The binder covered a helix and the neighbouring loops on the surface of an acetyltransferase from Phaeocystidibacter marisrubri. It was a nanobody (VHH) of 126 residues, numbered here sequentially along the chain rather than by an antibody scheme. All structures and outcomes were computed, so they are forecasts of binding and not measurements.

Target sequence: MFQAVLKDKPVYILGNSGHAWVVIDSMSVKPVGYLSMGVAEQNPYSLEYMGIETDVDLPVWSEDCQFVAGIGNNRVRRLAANAVRANGGVMTTVIDASARVSSSATISGGSYIGIGARINAFARIGEDCIINTNAIVEHECEVGDGSHIAPAAVLLGAVRVGAGTMIGANSVVKEGVRIGNDVQIGAGSVVLENVPDGETWVGNPARKLNK

Starting nanobody sequence: QVQLVESGGGLVQAGDSLRLSCAASGRTSSNRLMGWFRQALGKEREFVAVIFTRSGITYYTDSVKGRFTISRDNAKNTVYLQMNSLKPEDTAVYYCARDVRYDSEGYFYEDSADYWGQGTQVTVSS

Computed backbone of the complex, before any changes:
Amino acid sequence: MFQAVLKDKPVYILGNSGHAWVVIDSMSVKPVGYLSMGVAEQNPYSLEYMGIETDVDLPVWSEDCQFVAGIGNNRVRRLAANAVRANGGVMTTVIDASARVSSSATISGGSYIGIGARINAFARIGEDCIINTNAIVEHECEVGDGSHIAPAAVLLGAVRVGAGTMIGANSVVKEGVRIGNDVQIGAGSVVLENVPDGETWVGNPARKLNK
Amino acid sequence: QVQLVESGGGLVQAGDSLRLSCAASGRTSSNRLMGWFRQALGKEREFVAVIFTRSGITYYTDSVKGRFTISRDNAKNTVYLQMNSLKPEDTAVYYCARDVRYDSEGYFYEDSADYWGQGTQVTVSS
């Protein structure tokens, strides 16, 4: 159903800042190093810097290991994960021990399922997603690659969320609503109707925010 | 020495198609990201499309999605940009780029590559 971090293989994390530390605290096996665009200013887990994920010459590409995403920004997370895949690496999903995932749900690689998250029957979670603290993904929802369902957000039954979308903290999306790609839903919103690609919606009821 | 040679530009009418080619020679790539940028008269060079040459994974700027397709032929060390349904706003000098990087926010800016071709003009008349 979904690929969990394997205890007997080294794990490397993409990123080494706020979200990476959240991901590390959810892992039973600490990463041995990290990849990022440069050496991190803070290194509280004493991780070895392995290089930039786009560099074809890194020793990790020939190692029997696995990679997890620790980047909060949707665009950067997806790019970094795809750089790993382009170099032959395998992106693995991290699931916090307190999360509850239905046996009929599917979760693709490179995702993070956070503390207290709930994923119900036949939900489909794409690659490189974040299903954050106490987020609820109800039955038959679809969440596109690289999307972030923020803390305490609720997707009601059969909601569809496109790729690269942010569903803001403590928002709720009505059953059957379709939300496009690269959408931003503001924190605390109540989404009652479909949202086209690329739009920002806020409020209760949610409405398009003018740029 | 790295050389990137673009070809395939020209003058066309709105709705037409063009295919650009970029042949790369010289040192092997330090990363696997190649692509196309464009610069319209009086504007900064902007990202159009990139490809991870080994895996074939692609990214596009929003204004060209569904119309442009980037592809590669690794045996010839060449990338292509198929441009369909061309619009006057696609008029620009198109530059091939190699060893393309993205910034901390995931964007490809005008100076996001180590190596650049000399450019090929694409002009789309209304």
């Amino acid at each position: 159903m979904f690929q969990a971090v394997l205890k007997d293989k080294p794990v490397y994390i993409l990123g080494n800042s706020g979200h990476a530390w959240v991901v590390i605290d959810s892992m039973s096996v600490k990463p041995v190093g990290y990849l990022s665009m440069g050496v991190a200013e803070q290194n509280p887990y004493s991780l070895e810097y392995m290089g930039i994920e786009t560099d074809v010459d890194l020793p990790v590409w020939s190692e029997d290991c696995q990679f997890v995403a620790g980047i909060g920004n949707n665009r950067v997370r997806r790019l970094a994960a795809n750089a790993v895949r382009a170099n032959g690496g395998v992106m693995t999903t991290v699931i916090d021990a307190s999360a509850r995932v239905s046996s009929s749900a599917t979760i693709s690689g490179g995702s993070y399922i956070g503390i207290g998250a709930r994923i119900n029957a036949f939900a489909r979670i794409g690659e490189d997603c974040i299903i954050n603290t106490n987020a609820i993904v109800e039955h038959e929802c679809e969440v596109g690659d690289g999307s972030h369902i923020a803390p305490a957000a609720v997707l009601l039954g059969a909601v569809r969320v496109g790729a690269g979308t942010m569903i803001g903290a403590n928002s709720v999306v009505k059953e059957g609503v379709r939300i496009g790609n690269d959408v931003q839903i503001g924190a605390g919103s109540v989404v009652l109707e479909n949202v086209p690609d690329g739009e920002t919606w806020v409020g209760n009821p949610a409405r398009k925010l003018n740029k | 020495q790295v050389q990137l040679v673009e070809s395939g530009g020209g003058l066309v009418q709105a709705g037409d198609s063009l295919r650009l080619s970029c042949a790369a020679s010289g040192r092997t790539s330090s990363n696997r990201l190649m692509g196309w940028f464009r610069q319209a008269l009086g504007k900064e060079r902007e990202f159009v499309a990139v490809i991870f040459t080994r895996s074939g994974i692609t990214y596009y700027t929003d204004s060209v999605k569904g119309r442009f397709t980037i592809s590669r032929d690794n045996a010839k060390n060449t990338v292509y940009l198929q441009m369909n349904s061309l619009k006057p706003e696609d008029t620009a000098v198109y530059y091939c780029a190699r060893d393309v990087r993205y910034d901390s926010e995931g964007y490809f800016y005008e100076d996001s590559a180590d190596y650049w071709g000399q450019g090929t003009q694409v002009t789309v008349s209304s």

In the starting model, the nanobody's CDR2 lay along the target helix, from Leu79 to Ala86, and its CDR1 met the target loop carrying Thr54 and Val56. CDR3 reached both regions, as well as the target's Met37. Each trial was made on the best design so far, called the working design, and compared with it.

The first trial, Phe108His in CDR3, was expected to reduce affinity sharply. The binder's phenylalanine had rested against Leu79 of the target helix, whereas the histidine variant could not be docked with confidence. Histidine keeps a flat ring but is smaller and more polar, which probably made it a poorer partner for a leucine. The swap was dropped.

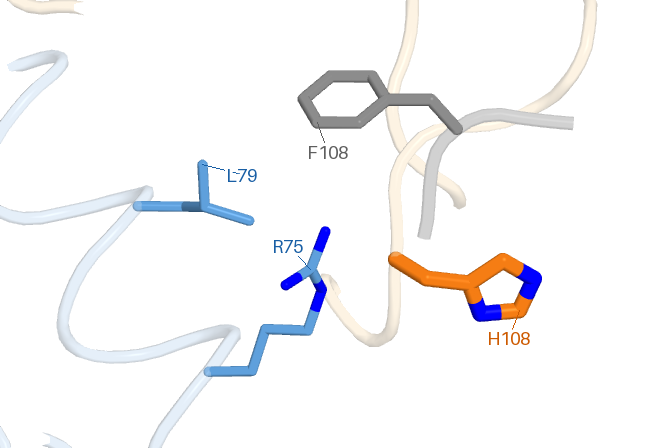
Phe108His near target Arg75 and Leu79, with the variant laid onto the earlier design's pose and the old side chain gray, the new one orange and target residues blue. Dashes in these pictures mark polar contacts in a single prediction; the text goes by what most predictions agree on, which may be fewer bonds.

Asp103Phe, also in CDR3, brought a large drop in expected affinity and was not kept. The aspartate had only grazed the target's Met37, and the variant had no reliable placement. So faint a contact did not explain the loss, although the aspartate may have helped to shape its own loop.

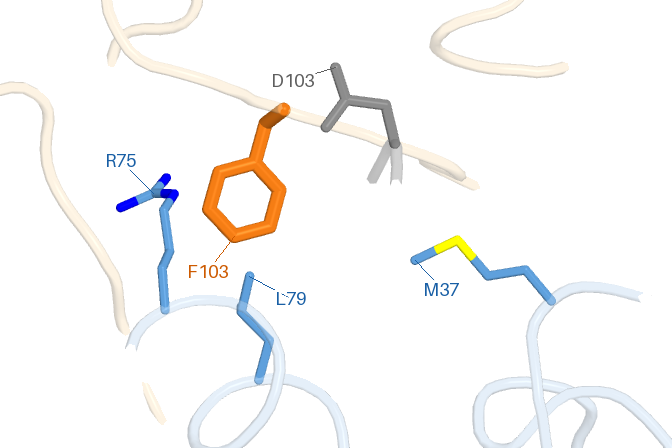
Asp103Phe near target Met37, Arg75 and Leu79, with the variant laid onto the earlier design's pose.

With Phe108Arg, affinity was expected to fall steeply, and the swap was rejected. The packing of the binder's ring on target Leu79 gave way to an uncertain binding mode. A flexible, positively charged side chain plausibly suited this nonpolar spot badly, especially with the target's Arg75 nearby.

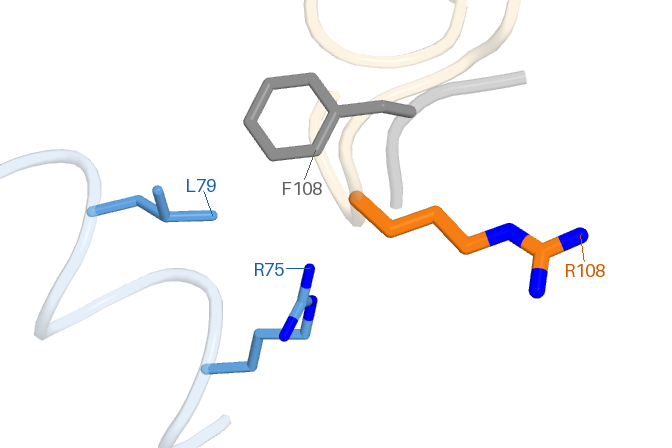
Phe108Arg near target Arg75 and Leu79, with the variant laid onto the earlier design's pose.

Ser30Leu in CDR1 was expected to leave affinity essentially unchanged, so the working design stayed as it was. The serine's backbone had formed a hydrogen bond with the backbone of target Val56. The leucine made no lasting contact, and the binder's Asn31 also stopped packing on target Thr54. These contacts therefore seemed to contribute little.

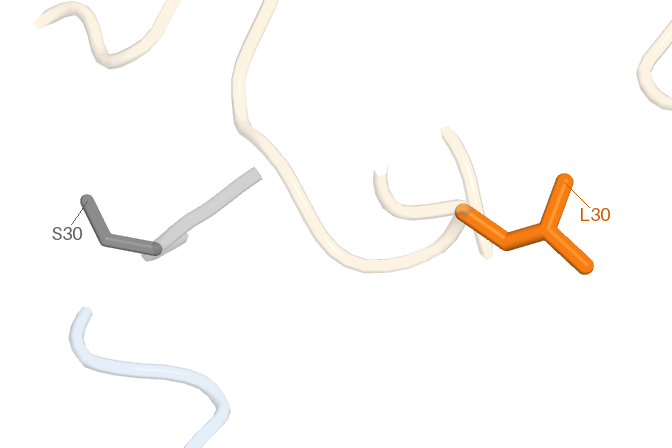
Ser30Leu, with the old binder laid onto the new pose and no target residue close enough to be drawn.

The neighbouring swap Asn31Thr was expected to reduce affinity and was set aside. The asparagine had leaned on target Thr54, and with threonine the position of the nanobody became doubtful. Because the same contact had disappeared harmlessly in the previous trial, its loss was not a sufficient explanation. The branched threonine may instead have disturbed the conformation of CDR1.

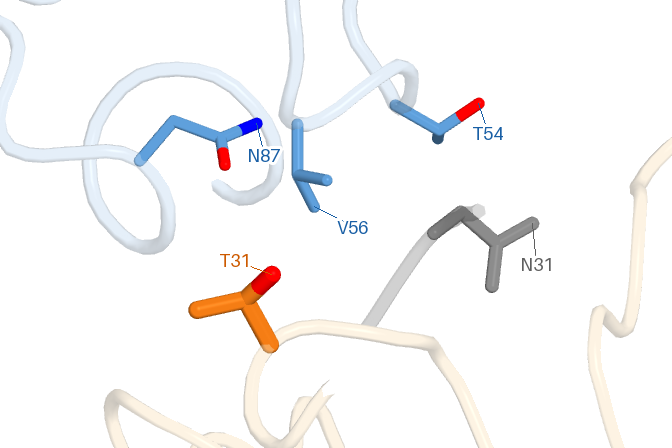
Asn31Thr near target Thr54, Val56 and Asn87, with the variant laid onto the earlier design's pose.

In CDR2, Phe52Val lowered the expected affinity and was discarded. The binder's ring had spread over Asn82, Ala83 and Ala86 of the target helix, and no dependable complex emerged without it. Alanines leave a low, open patch on a helix, which valine was probably too short to cover.

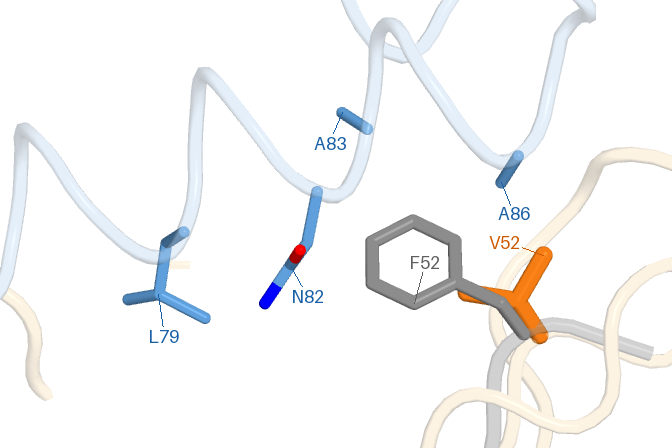
Phe52Val near target Leu79, Asn82, Ala83 and Ala86, with the variant laid onto the earlier design's pose.

Leu33Met in CDR1 was expected to enhance affinity, and it entered the working design. The leucine had made no persistent contact, but the methionine packed against target Thr54. The binder's Tyr59 also gained a hydrogen bond to the backbone of target Arg78. Methionine is longer and more flexible than leucine, which may have let it reach the loop while keeping the position nonpolar.

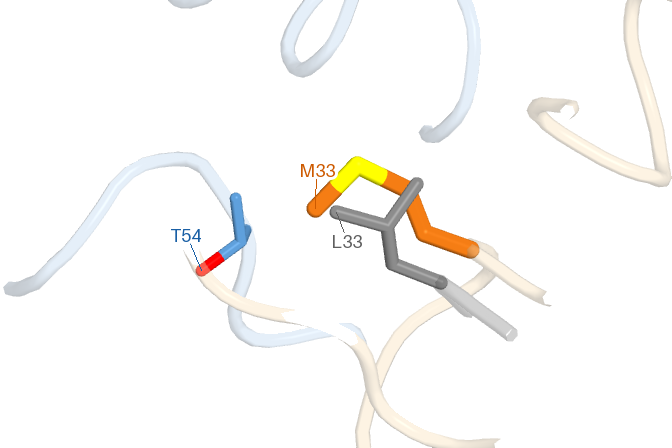
Leu33Met beside target Thr54.

A reduction in affinity was expected from Ser104Trp in CDR3, which was not retained. The serine had brushed the target's Met37 and Val76, while the tryptophan packed on Met37 and Gly38. Meanwhile, a hydrogen bond that the binder's Arg32 made to target Asn87 in the working design was lost. Accommodating the large ring may have shifted the nanobody at a cost greater than the new packing repaid.

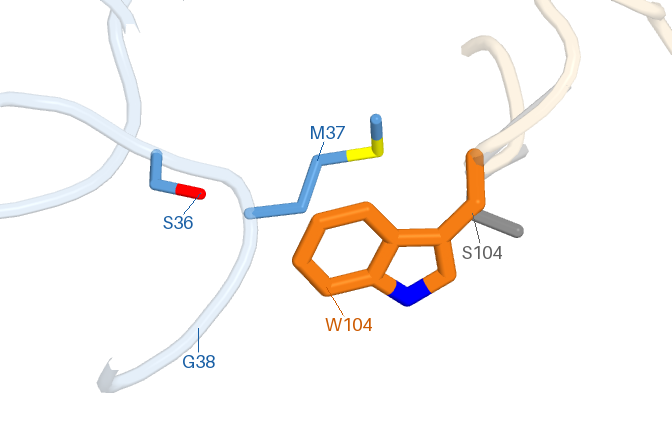
Ser104Trp beside target Ser36, Met37 and Gly38.

The paired swap Arg32Leu/Ser55Val was expected to enhance affinity greatly, and both changes joined Met33 in the working design. In CDR1, the arginine had packed on target Val56 and hydrogen-bonded to Asn87. The leucine gave up that bond but lay against the target's Thr54, Val56 and Ala86, bridging loop and helix. In CDR2, the valine packed on target Ala86 as the serine had, now with a wholly nonpolar side chain.

The binder's Arg54 also gained a hydrogen bond to the backbone of target Ala86, while its Ser30 and Asn31 lost their contacts with target Val56 and Thr54, respectively. Better burial of nonpolar surface around Ala86 was a plausible cause of the gain, but neither swap was tested alone, so neither could be given the credit.

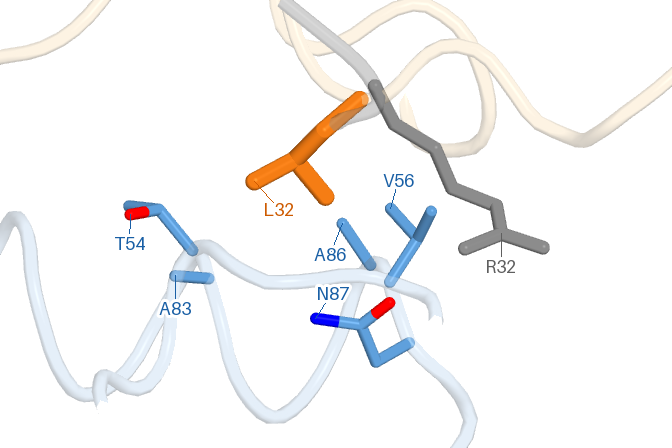
Arg32Leu among target Thr54, Val56, Ala83, Ala86 and Asn87.

Tyr102Val in CDR3 was expected to reduce affinity severely and was abandoned. The tyrosine had packed on the target's Met37, Thr54 and Leu79 and hydrogen-bonded to Glu53. Valine retained only the Leu79 contact, and the bond from binder Arg54 to target Ala86 vanished too. The site appeared to need a side chain broad enough to span helix and loops, probably helped by a polar tip for the glutamate.

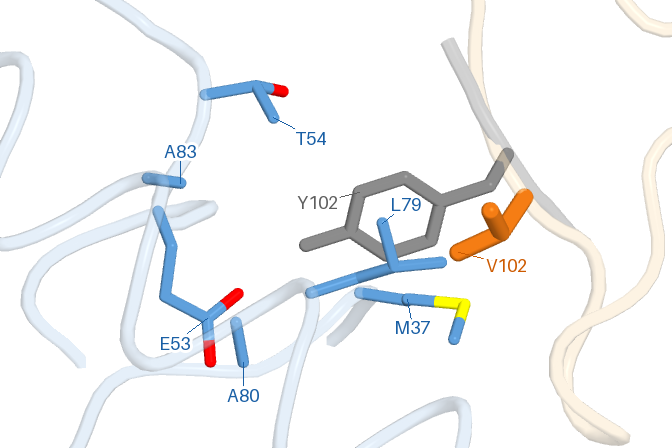
Tyr102Val among target Met37, Glu53, Thr54, Leu79, Ala80 and Ala83.

For Phe52Lys/Tyr59Ile, both in CDR2, the expected loss of affinity was large, and neither swap was kept. In the working design, Phe52 covered the target's Leu79, Asn82, Ala83 and Ala86, while Tyr59 packed on Leu79 and hydrogen-bonded to Asn82. The variant could not be placed reliably. Lysine brought charge to a mostly nonpolar patch and isoleucine lacked the tyrosine hydroxyl, so either or both could have been responsible.

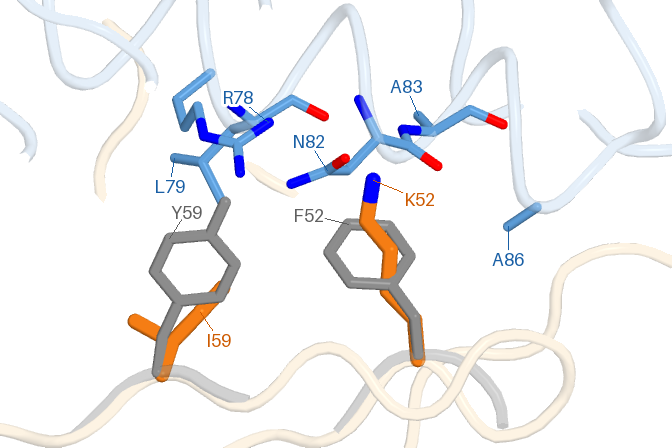
Phe52Lys/Tyr59Ile near target Arg78, Leu79, Asn82, Ala83 and Ala86, with the variant laid onto the earlier design's pose.

Phe52Leu was expected to weaken affinity considerably and was turned down. Of the helix patch covered by the ring, leucine packed only on Asn82. The binder's Arg54 lost its bond to target Ala86, and its framework Lys65 lost a salt bridge with target Asp182. New hydrogen bonds from binder residues 30 to 32 to the target's Thr54 and Val56 did not compensate, suggesting that coverage of the helix mattered more.

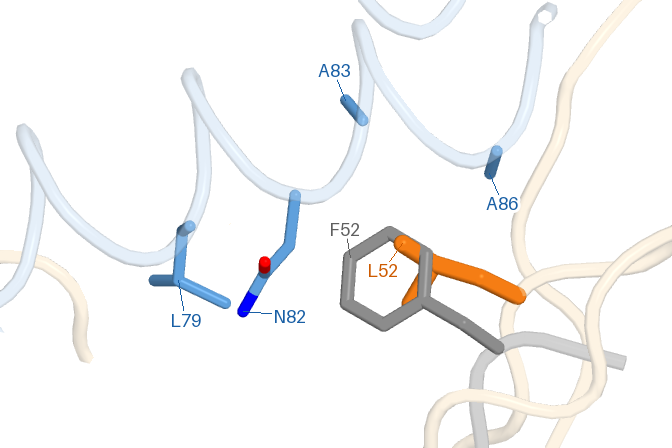
Phe52Leu beside target Leu79, Asn82, Ala83 and Ala86.

Phe52Trp was also expected to reduce affinity, though less than leucine, and Phe52 remained. Tryptophan covered the same helix residues as phenylalanine. However, the binder's Tyr59 traded its hydrogen bond to target Asn82 for one to Arg75, and binder Arg54 lost its bond to the Ala86 backbone. The larger ring seemed to preserve the packing at the price of displacing its neighbours.

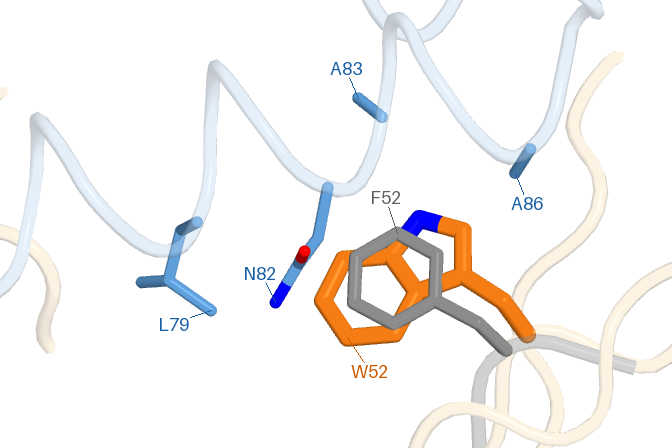
Phe52Trp beside target Leu79, Asn82, Ala83 and Ala86.

Expected affinity fell a long way with Met33Tyr/Phe52Val, and the pair was rejected. Tyrosine packed on target Thr54, which the methionine by then only skimmed, but valine kept just a faint touch on Ala86 of the helix. The binder's Ser30 regained its backbone bond to target Val56 and its Leu32 reached target Ala83, while binder Arg54 lost its bond to Ala86. Since Phe52Val had been unfavorable alone, it probably contributed here, and the effect of Tyr33 remained unresolved.

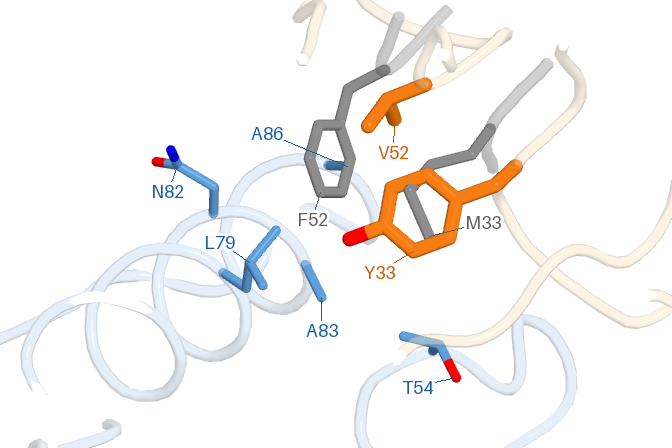
Met33Tyr/Phe52Val near target Thr54, Leu79, Asn82, Ala83 and Ala86.

Gly106Tyr in CDR3 carried a heavy cost in expected affinity and went no further. The glycine had lain lightly against the target's Arg75, Val76 and Leu79, and the much larger tyrosine merely grazed Val76. Elsewhere, binder Leu32 reached target Ala83, and target Arg75 formed a salt bridge with binder Asp62 while coming close to the like-charged binder Lys65. This rearrangement suggested that glycine had allowed a close approach or a backbone turn that tyrosine could not match.

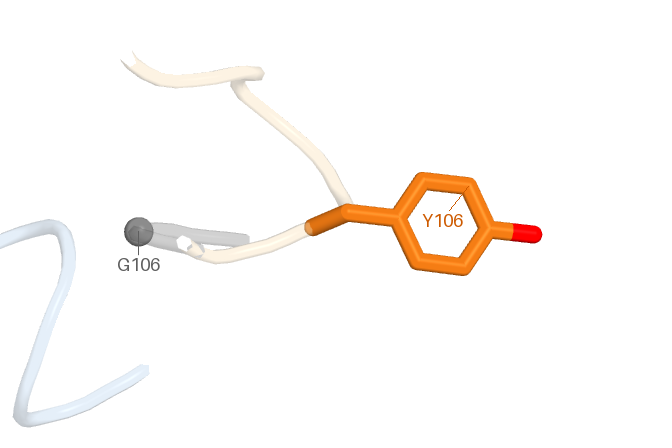
Gly106Tyr, with the old binder laid onto the new pose and no target residue close enough to be drawn.

Phe52Ile was expected to reduce affinity substantially and was not adopted. In place of the ring's broad packing, isoleucine made only glancing contact with target Asn82 and Ala86. The binder also lost the bond from its Tyr59 to Asn82, the salt bridge from its Lys65 to Asp182 and the packing of its Tyr102 on Thr54. Binder Ser30, Arg101 and Glu105 gained contacts with target Val56, Met37 and Asn73, respectively, but these apparently could not replace a flat ring on the helix.

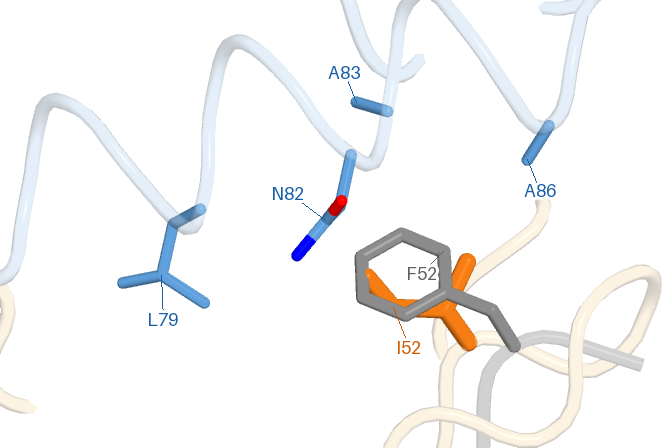
Phe52Ile beside target Leu79, Asn82, Ala83 and Ala86.

Phe108Ser led to much lower expected affinity, so the phenylalanine stayed. The ring only lightly touched target Leu79 in this working design, and serine made no sustained contact. The binder's Tyr107 came off target Arg75, and its Phe52 and Arg54 lost contacts with target Ala86, although its Asn31 and Leu32 gained hydrogen bonds to target Thr54. Together with the histidine and arginine results, this suggested that the nonpolar ring supported the seating of CDR3 beyond its own modest contact.

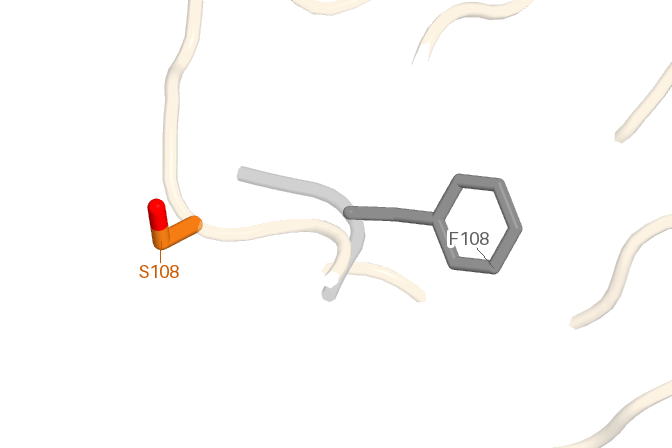
Phe108Ser, with the old binder laid onto the new pose and no target residue close enough to be drawn.

Ile57Arg in CDR2 was expected to enhance affinity and was carried forward. The isoleucine had simply packed on target Asn82. Arginine preserved that packing, added a hydrogen bond to the same residue and formed a salt bridge with target Glu127. It also came near the target's positively charged Arg85, but the new polar interactions presumably outweighed that repulsion.

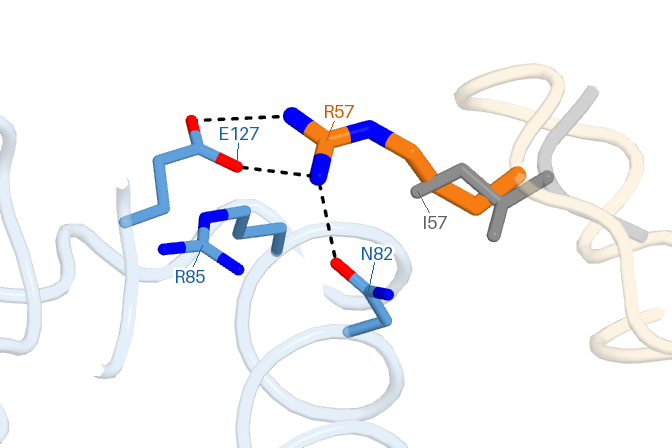
Ile57Arg among target Asn82, Arg85 and Glu127.

The best design overall therefore carried Arg32Leu/Leu33Met/Ser55Val/Ile57Arg. Its interface was modelled with confidence, and its expected affinity was far higher than that of the starting nanobody.

Final nanobody sequence: QVQLVESGGGLVQAGDSLRLSCAASGRTSSNLMMGWFRQALGKEREFVAVIFTRVGRTYYTDSVKGRFTISRDNAKNTVYLQMNSLKPEDTAVYYCARDVRYDSEGYFYEDSADYWGQGTQVTVSS

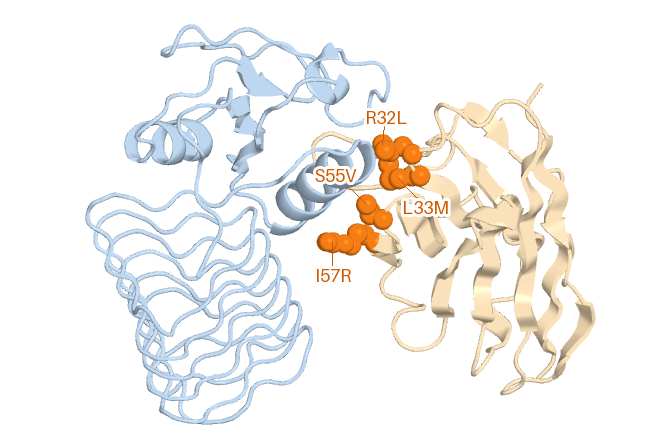
The whole final complex, with the target pale blue, the binder pale orange and the side chains that differ from the start shown as orange spheres.

The predictions favored a binder that covered the target helix from Leu79 to Ala86 with well-fitted, largely nonpolar side chains. Phenylalanine at binder position 52 outperformed both smaller aliphatic residues and tryptophan. In CDR3, the preferred residues were Tyr102, linking the helix to the target's Met37, Glu53 and Thr54, Phe108 beside target Leu79, and Gly106, whose backbone hydrogen-bonded to target Arg75 in the final model. Nonpolar Leu32 and Val55 were favored as a pair around target Ala86, as was a flexible methionine at binder position 33.

Polar groups were favored where the target offered a partner, most clearly a long, positive side chain at binder position 57 reaching Asn82 and Glu127. The binder's Tyr59 hydrogen-bonded to the helix, its Tyr107 packed on Arg75 and its Lys65 paired with Asp182, although none was tested alone. The predictions argued against polar or charged replacements at binder position 108, a small side chain at 102, threonine at 31 and bulky aromatics at 103, 104 or 106. They also disfavored gaining contacts on the target's loops at the expense of covering its helix.